# Mutating a nanobody against the repressor KstR2

The target is the HTH-type transcriptional repressor KstR2 from Thermodesulfobacteriota.

Target sequence: MANKNNTRELLLAVATELIYKKGYSGTSIRDVGMKAKMSNSLLYHYFKDKEDILFQIILAESQELLGRLLDIEKRVEDPLDRLKEMFTIHIGHGLKKQSKILVEELNWVTGKRKTTLNSYQQQIYGVYVRQLRSLTEEGRIQGVPPSVAAFSIFGMINWFYKWYKEGGALSTEEVSKALMKVAFYGLMGLEPNNGEV

Starting nanobody, numbered sequentially along the chain: ELQLVESGGGLVQAGGSLTVSCAASGRTFSTFTMGWSRQAPGKERELVAVIDFDGGTEYADTVKGRFTISRDNAKNTLYLQMNSLKPEDTAMYYCAAMGWYFQGFEYWGQGTQVTVSG

Structure prediction before any mutation:
């Protein structure tokens, strides 16, 4: 007999698979119950409604990512080294179905749940932009507003979540190195007038 | 949803000062990163200043040292204090709020005109 945490985690895993394959609008509470071999009444013991299931999936992913980014910030001293580790960890989350769900289904979450998720998303932005502002103050980034640099980095990461498939020709590590080269050579790298046009 | 209304624009002499304001309603103002952008006639929109939900700020080089962004979360109001104004600061000034971090600034006001003469 599963305890409460095991049952809740099983239901979230089943819901994650269904929402990943069929989308939020294409998944019902009944679908989750049937796949998990549990009654609807048992599902409502753990979750208030379908939106609550989506909210918990996205919340857990947001909390895990933020926790890992904050750990890097605490443990690593140099802002550039922080960004490199943060980027690598963030790209690695692209293997998770929860990350695709976050990017694609977030707008189905409303009300107080949306406010809670927004707070986490603003904190994730804050971790990155703090490093970029430090680099700008140190003169290591020039000519790019730190907020715009952060948006550019997130654009790459979120687009990566959409096109990358595990088991292809390139590992996540190889892709991470390539994307870091694109991102950070532009931010840290060549002088605009190295002359070669 | 989140609605933004700018005010406080007007005509001012070069070297003068002006504060523009942005009133927010409809959603929790304190959880948003906010910004000011401007657009002069015939020019592209320029991000002028950003203030994070936790108070961190950044400024465009064109206004650094002259402009100050601030927020009052109790009043749901964003401010831009503009000092040492120049004719090239003439523009429509827009208040903006960040949506999801990967969507950038999603919510925009209708703008308030600042005209610097002389």
């Amino acid at each position: 007999m599963a305890n409460k945490n095991n049952t809740r985690e099983l239901l979230l895993a089943v819901a994650t698979e269904l929402i990943y394959k069929k989308g939020y609008s294409g998944t019902s509470i009944r679908d989750v119950g049937m796949k998990a071999k549990m009654s609807n009444s048992l599902l409502y013991h753990y979750f208030k409604d379908k939106e609550d299931i989506l909210f918990q999936i996205i919340l857990a992913e947001s909390q895990e990512l933020l926790g890992r980014l904050l750990d890097i910030e605490k443990r690593v001293e140099d802002p550039l080294d922080r960004l490199k580790e943060m980027f690598t960890i963030h790209i690695g989350h692209g293997l998770k179905k929860q990350s695709k769900i976050l990017v694609e289904e977030l707008n189905w979450v409303t009300g107080k749940r949306k406010t809670t998720l927004n707070s986490y998303q603003q904190q994730i932005y804050g971790v990155y932009v703090r490093q970029l502002r430090s680099l700008t103050e140190e003169g290591r980034i020039q000519g790019v507003p730190p907020s715009v640099a952060a948006f550019s980095i997130f654009g790459m990461i979120n687009w990566f979540y959409k096109w990358y498939k595990e088991g292809g020709a390139l590992s996540t590590e190889e892709v991470s190195k390539a994307l870091m080269k694109v991102a950070f050579y532009g931010l840290m790298g060549l002088e605009p007038n190295n002359g070669e046009v | 949803e989140l609605q933004l209304v700018e005010s406080g624009g007007g005509l001012v002499q070069a070297g003068g000062s002006l504060t523009v304001s942005c009133a927010a309603s409809g959603r929790t103002f304190s959880t948003f990163t906010m910004g000011w952008s401007r657009q002069a006639p015939g020019k592209e929109r320029e991000l002028v200043a950003v203030i994070d939900f936790d108070g961190g700020t950044e400024y465009a080089d064109t206004v650094k040292g002259r402009f100050t962004i601030s927020r009052d979360n109790a009043k749901n109001t964003l401010y831009l204090q503009m000092n040492s104004l120049k004719p090239e600061d003439t523009a429509m000034y827009y208040c903006a709020a960040m949506g999801w971090y990967f969507q950038g600034f999603e919510y925009w006001g209708q703008g308030t005109q600042v005209t610097v003469s002389g």

Nothing here was measured: structures and outcomes alike are computed predictions.

## Round 1: W100I

The nanobody's W100, in CDR3, rests against target residues L106, L117, N118 and Q121. Replacing it with isoleucine leaves predicted affinity about level, so the starting design remains the baseline. I100 still touches L106 and N118, and new contacts elsewhere, with target Q122 and G155, may offset the lost ring.

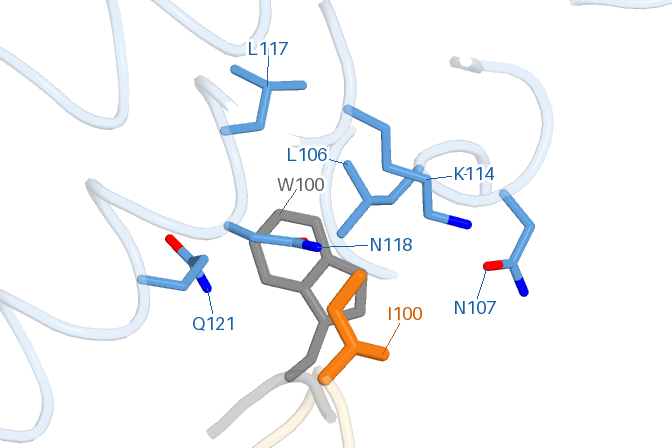
W100I near target L106, L117, N118 and Q121, with the old side chain gray, the new one orange and target residues blue. Throughout, dashed lines are the polar contacts of just the one model drawn; the text goes by what most predictions agree on, which may be fewer bonds.

## Round 2: E58D and M98L

In CDR2, E58 forms a salt bridge with target R133, touches P146 and hydrogen-bonds to S147. In CDR3, M98 lies against target Y125 and F151. The pair makes little difference to predicted binding and is not kept. Both replacements preserve most of these contacts, probably because their chemistry is similar.

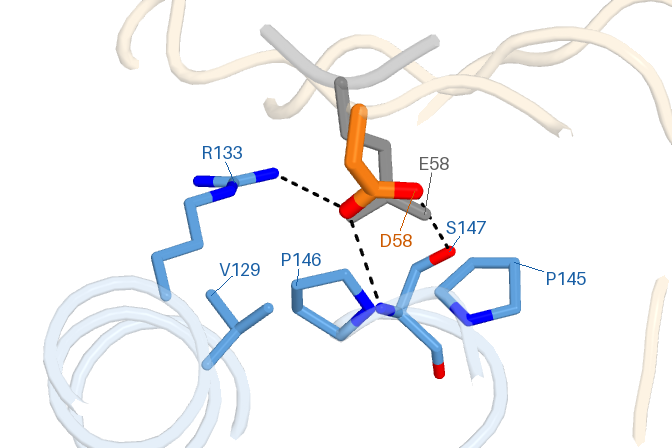
E58D beside target R133, P146 and S147.

## Round 3: T33Y and Y107D

T33, in CDR1, hydrogen-bonds to target Q122, while Y107, in CDR3, has no stable target contact. Predicted affinity falls steeply, and the baseline stands. No reliable bound structure emerges. Tyrosine may be too bulky at position 33, but Y107D could also contribute.

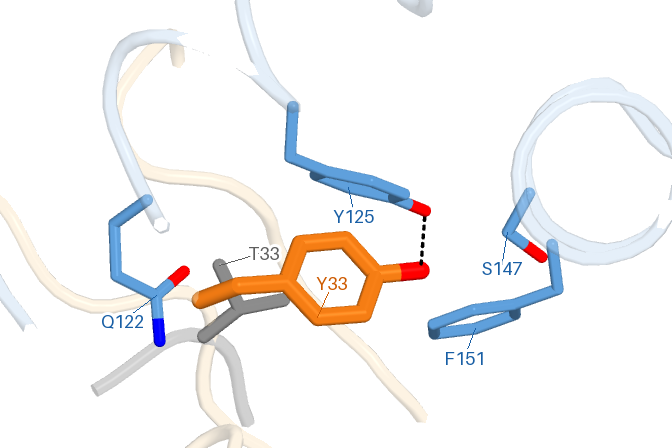
T33Y with target Q122, Y125, S147 and F151.

## Round 4: D52E

D52, in CDR2, forms a salt bridge with target R133. Lengthening it to glutamate is predicted to weaken binding, so aspartate stays. The new contacts are uncertain, but with the charge unchanged, side-chain reach probably matters.

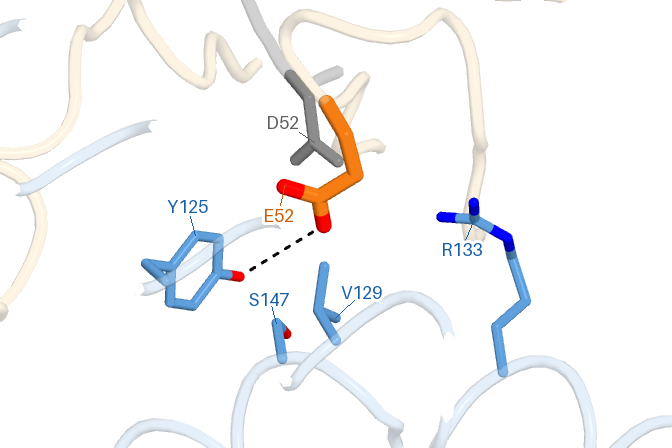
D52E near target Y125, V129, R133 and S147.

## Round 5: M98L and W100F

M98 meets target Y125 and F151, and W100 covers target L106, L117, N118 and Q121. Predicted affinity hardly moves, and neither mutation is adopted. L98 retains both aromatic partners, while F100 keeps L106 and N118, suggesting that a smaller hydrophobic residue suffices at position 100.

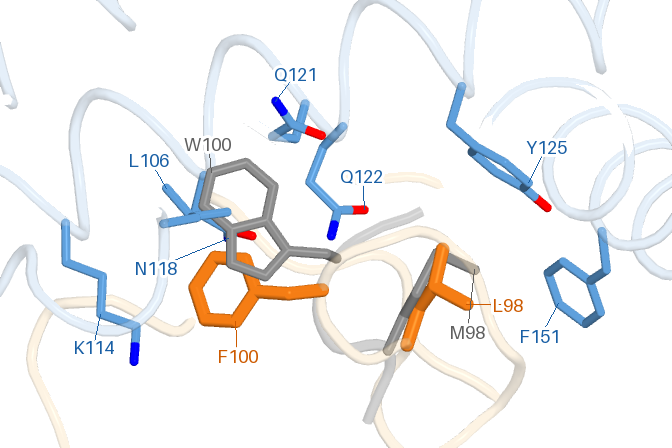
W100F and M98L with target L106, N118, Y125 and F151.

## Round 6: E58M and Y101P

E58 engages target R133, P146 and S147, while Y101, in CDR3, lies against target Q121, I124 and F154. The mutations are predicted to weaken binding greatly and are discarded. The variant cannot be placed confidently. Methionine cannot form a salt bridge, and proline removes an aromatic ring while constraining the backbone, so either could be responsible.

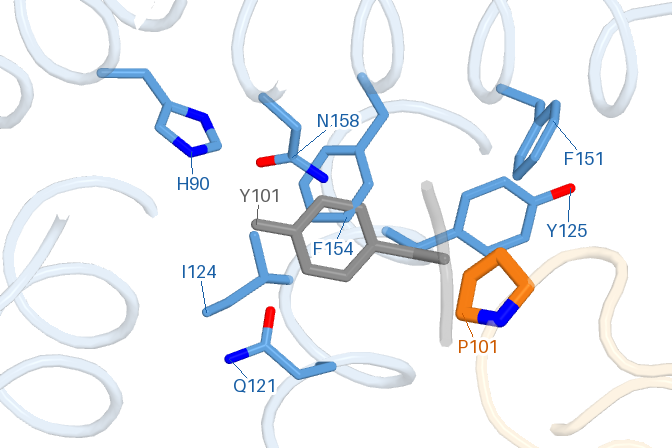
Y101P among target Q121, I124, Y125 and F154.

## Round 7: T33Y and F105W

T33 hydrogen-bonds to target Q122, and F105, in CDR3, touches target F151. Predicted affinity falls sharply, leaving the baseline in place. The bound arrangement is unresolved. T33Y is a suspect because it also appears in round 3, though neither round isolates it.

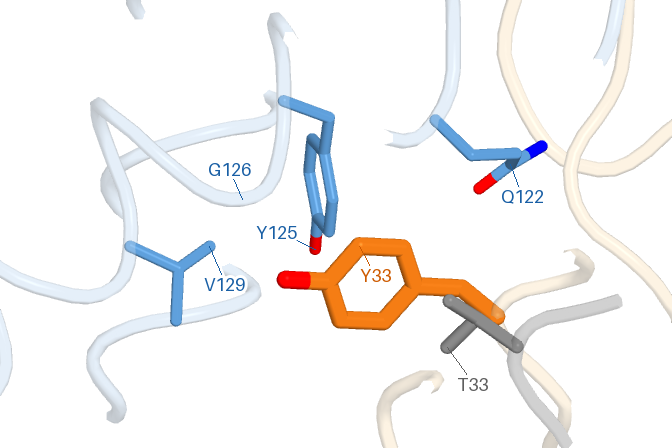
T33Y beside target Q122, Y125, G126 and V129.

## Round 8: G56A and F102P

G56, in CDR2, only grazes target R133, while F102, in CDR3, contacts target N158. Together the mutations are predicted to strengthen binding, and this variant becomes the baseline. A56 remains peripheral, whereas P102 settles against target Y125 and F154. Proline may brace the loop against these rings, although alanine could also help by limiting flexibility.

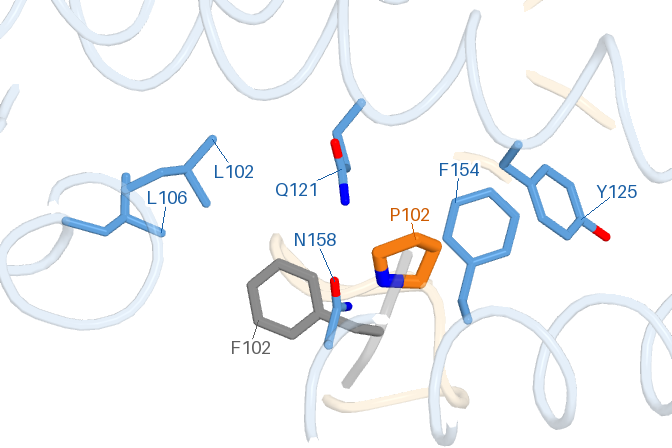
F102P with target Y125, F154 and N158.

## Round 9: E58Y and G104N

E58 pairs with target R133 and hydrogen-bonds to S147, while G104, in CDR3, just brushes target F151. A large fall in predicted affinity follows, and both mutations are dropped. Without a dependable structure, lost charge at 58 and crowding at 104 are both plausible causes.

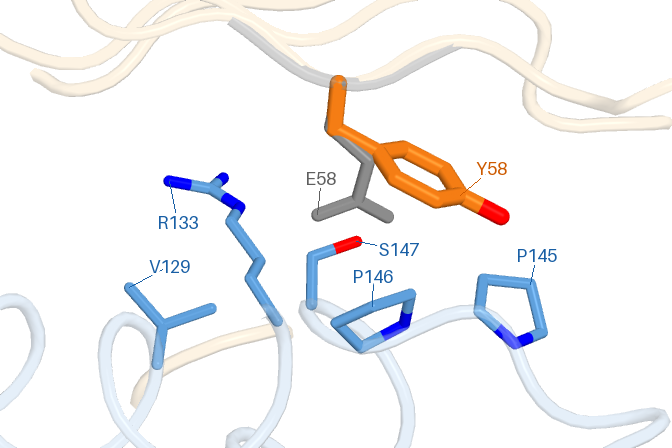
E58Y, overlaid on the baseline's pose, near target R133, P146 and S147.

## Round 10: E58D

E58, the partner of target R133, P146 and S147, is now shortened on its own. Predicted affinity falls, so glutamate is retained. D58 keeps the salt bridge and the bond to S147's backbone but loses its other S147 contacts, and the nanobody's T31 loses a backbone hydrogen bond to target N118. Since E58D is tolerated in round 2, the cost of shorter reach seems to depend on the surrounding sequence.

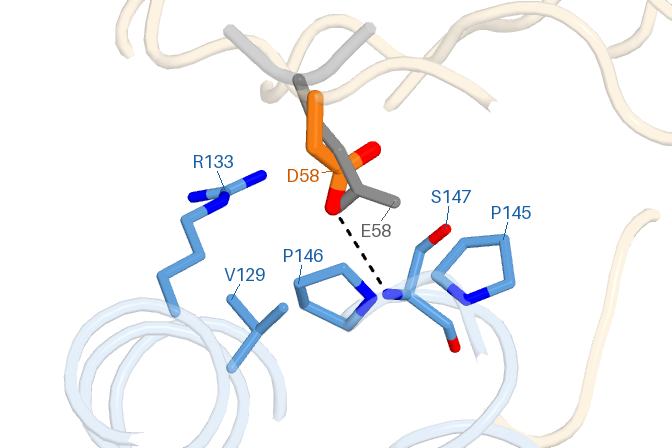
E58D with target V129, R133, P146 and S147.

## Round 11: T33L and V50A

In this baseline, T33 hydrogen-bonds to target Q122 through both backbone and side chain and touches Y125. V50, in CDR2, scarcely reaches target R133 and S147. The pair is predicted to weaken binding severely and is set aside. No clear binding mode results. Leucine's lack of a hydroxyl may matter, but so may the space left by V50A.

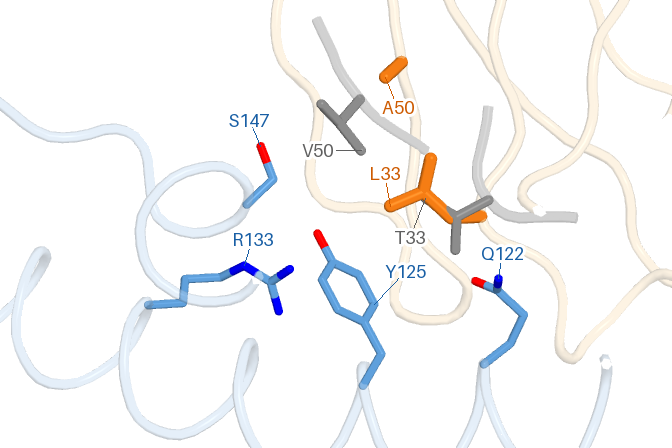
T33L and V50A near target Q122, Y125, R133 and S147.

## Round 12: W100I and Q103N

W100 spans target L106, L117, N118 and Q121, and its CDR3 neighbor Q103 touches target F154. Predicted affinity rises, and both mutations join the baseline. I100 contacts target L106, K114 and N118, N103 stays on F154, and the nanobody's T28 now reaches target T115. W100I alone is neutral in round 1, so the gain may reflect Q103N or a better combined fit in the proline-containing loop.

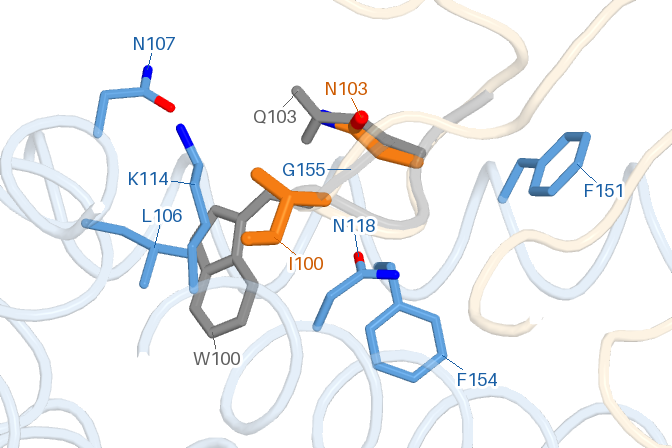
W100I and Q103N with target L106, K114, N118 and F154.

## Round 13: M98L

M98 still rests on target Y125 and F151. With leucine there, predicted affinity holds steady, and the baseline keeps methionine. L98 preserves both contacts and adds packing and a backbone hydrogen bond with target Q122. The added contacts bring no evident benefit, and the two side chains appear interchangeable.

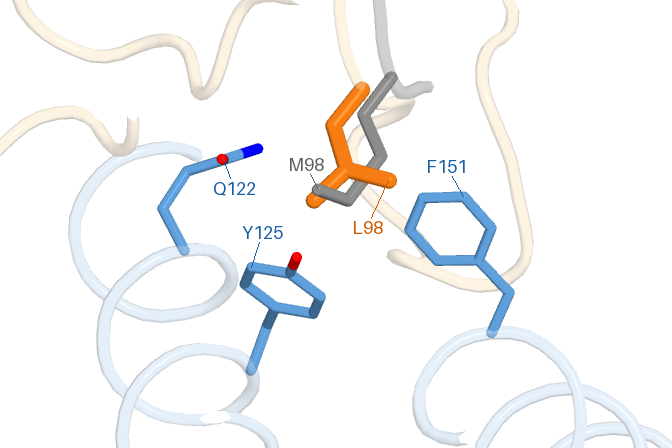
M98L beside target Q122, Y125 and F151.

## Round 14: A56L and Y101A

A56 lies at the fringe of target R133. Y101 now sits against target L102, V103 and L106, hydrogen-bonding to the backbones of L102 and V103. Predicted binding weakens drastically, so neither mutation is kept. The modelled complex is unreliable. Losing tyrosine's ring and hydroxyl is a likely cause, though bulk at 56 cannot be excluded.

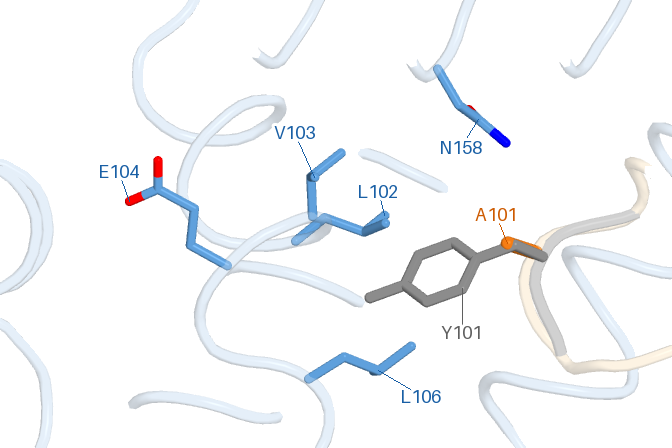
Y101A near target L102, V103 and L106.

## Round 15: F32N

F32, in CDR1, makes only glancing contact with target N118 and Q122. Asparagine is predicted to strengthen binding and enters the baseline. N32 hydrogen-bonds to N118, and the nanobody's T33 gains contact with target Y125, although its T31 loses a backbone bond to N118 and its Y101 loses packing against target L102. A small amide probably suits this polar patch better than a little-used ring.

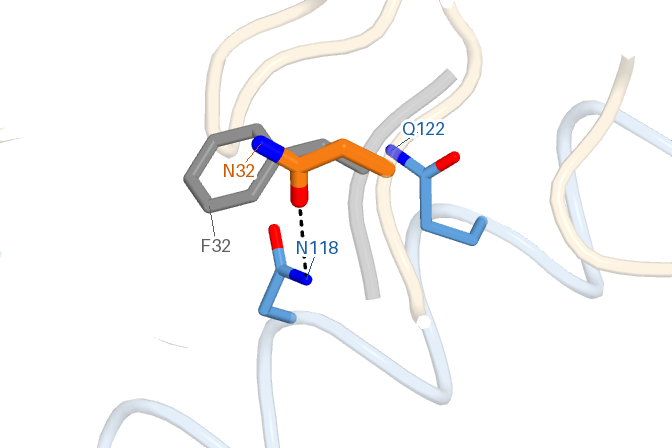
F32N beside target N118 and Q122.

## Round 16: E58V and M98V

E58 holds target R133 and S147, while M98 leans on target Y125 and F151. With valine at both positions, predicted affinity falls far below the baseline, which is retained. The new contacts cannot be assigned reliably. Valine lacks the charge for R133 and may be too short for the aromatic pair, but these effects are not separated.

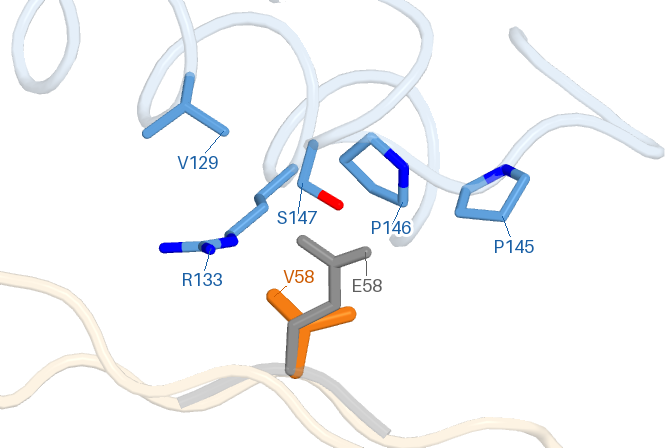
E58V, overlaid on the baseline's pose, near target R133, P146 and S147.

## What the predictions favor

The best design, from round 15, carries F32N, G56A, W100I, F102P and Q103N. Its interface is confidently modelled, and its predicted binding is far stronger than the starting design's.

Final sequence: ELQLVESGGGLVQAGGSLTVSCAASGRTFSTNTMGWSRQAPGKERELVAVIDFDGATEYADTVKGRFTISRDNAKNTLYLQMNSLKPEDTAMYYCAAMGIYPNGFEYWGQGTQVTVSG

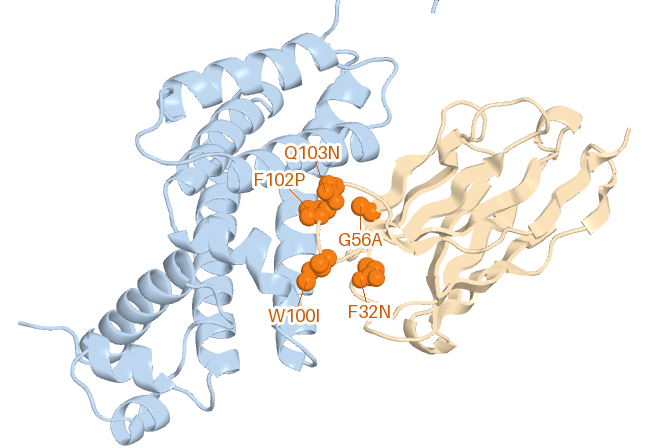
The final complex, with the target pale blue, the nanobody pale orange and side chains that differ from the start as orange spheres.

In CDR1, the predictions favor small hydrogen-bonding residues: T31 and N32 for target N118, and T33 for target Q122. In CDR2, they favor acids of particular lengths around target R133: aspartate at 52 and glutamate at 58, which also reaches target S147.

CDR3 supplies mostly hydrophobic packing. Methionine or leucine at 98 suits target Y125 and F151, with the nanobody's F105 also on F151. Position 100 accepts several hydrophobic side chains against target L106, Y101 bonds to the target backbone, and P102 and N103 meet target F154.

The predictions argue against lengthening D52 or shortening E58. They also caution against bulk at 33, an uncharged residue at 58 and loss of tyrosine at 101, although the evidence for these comes only from paired mutations.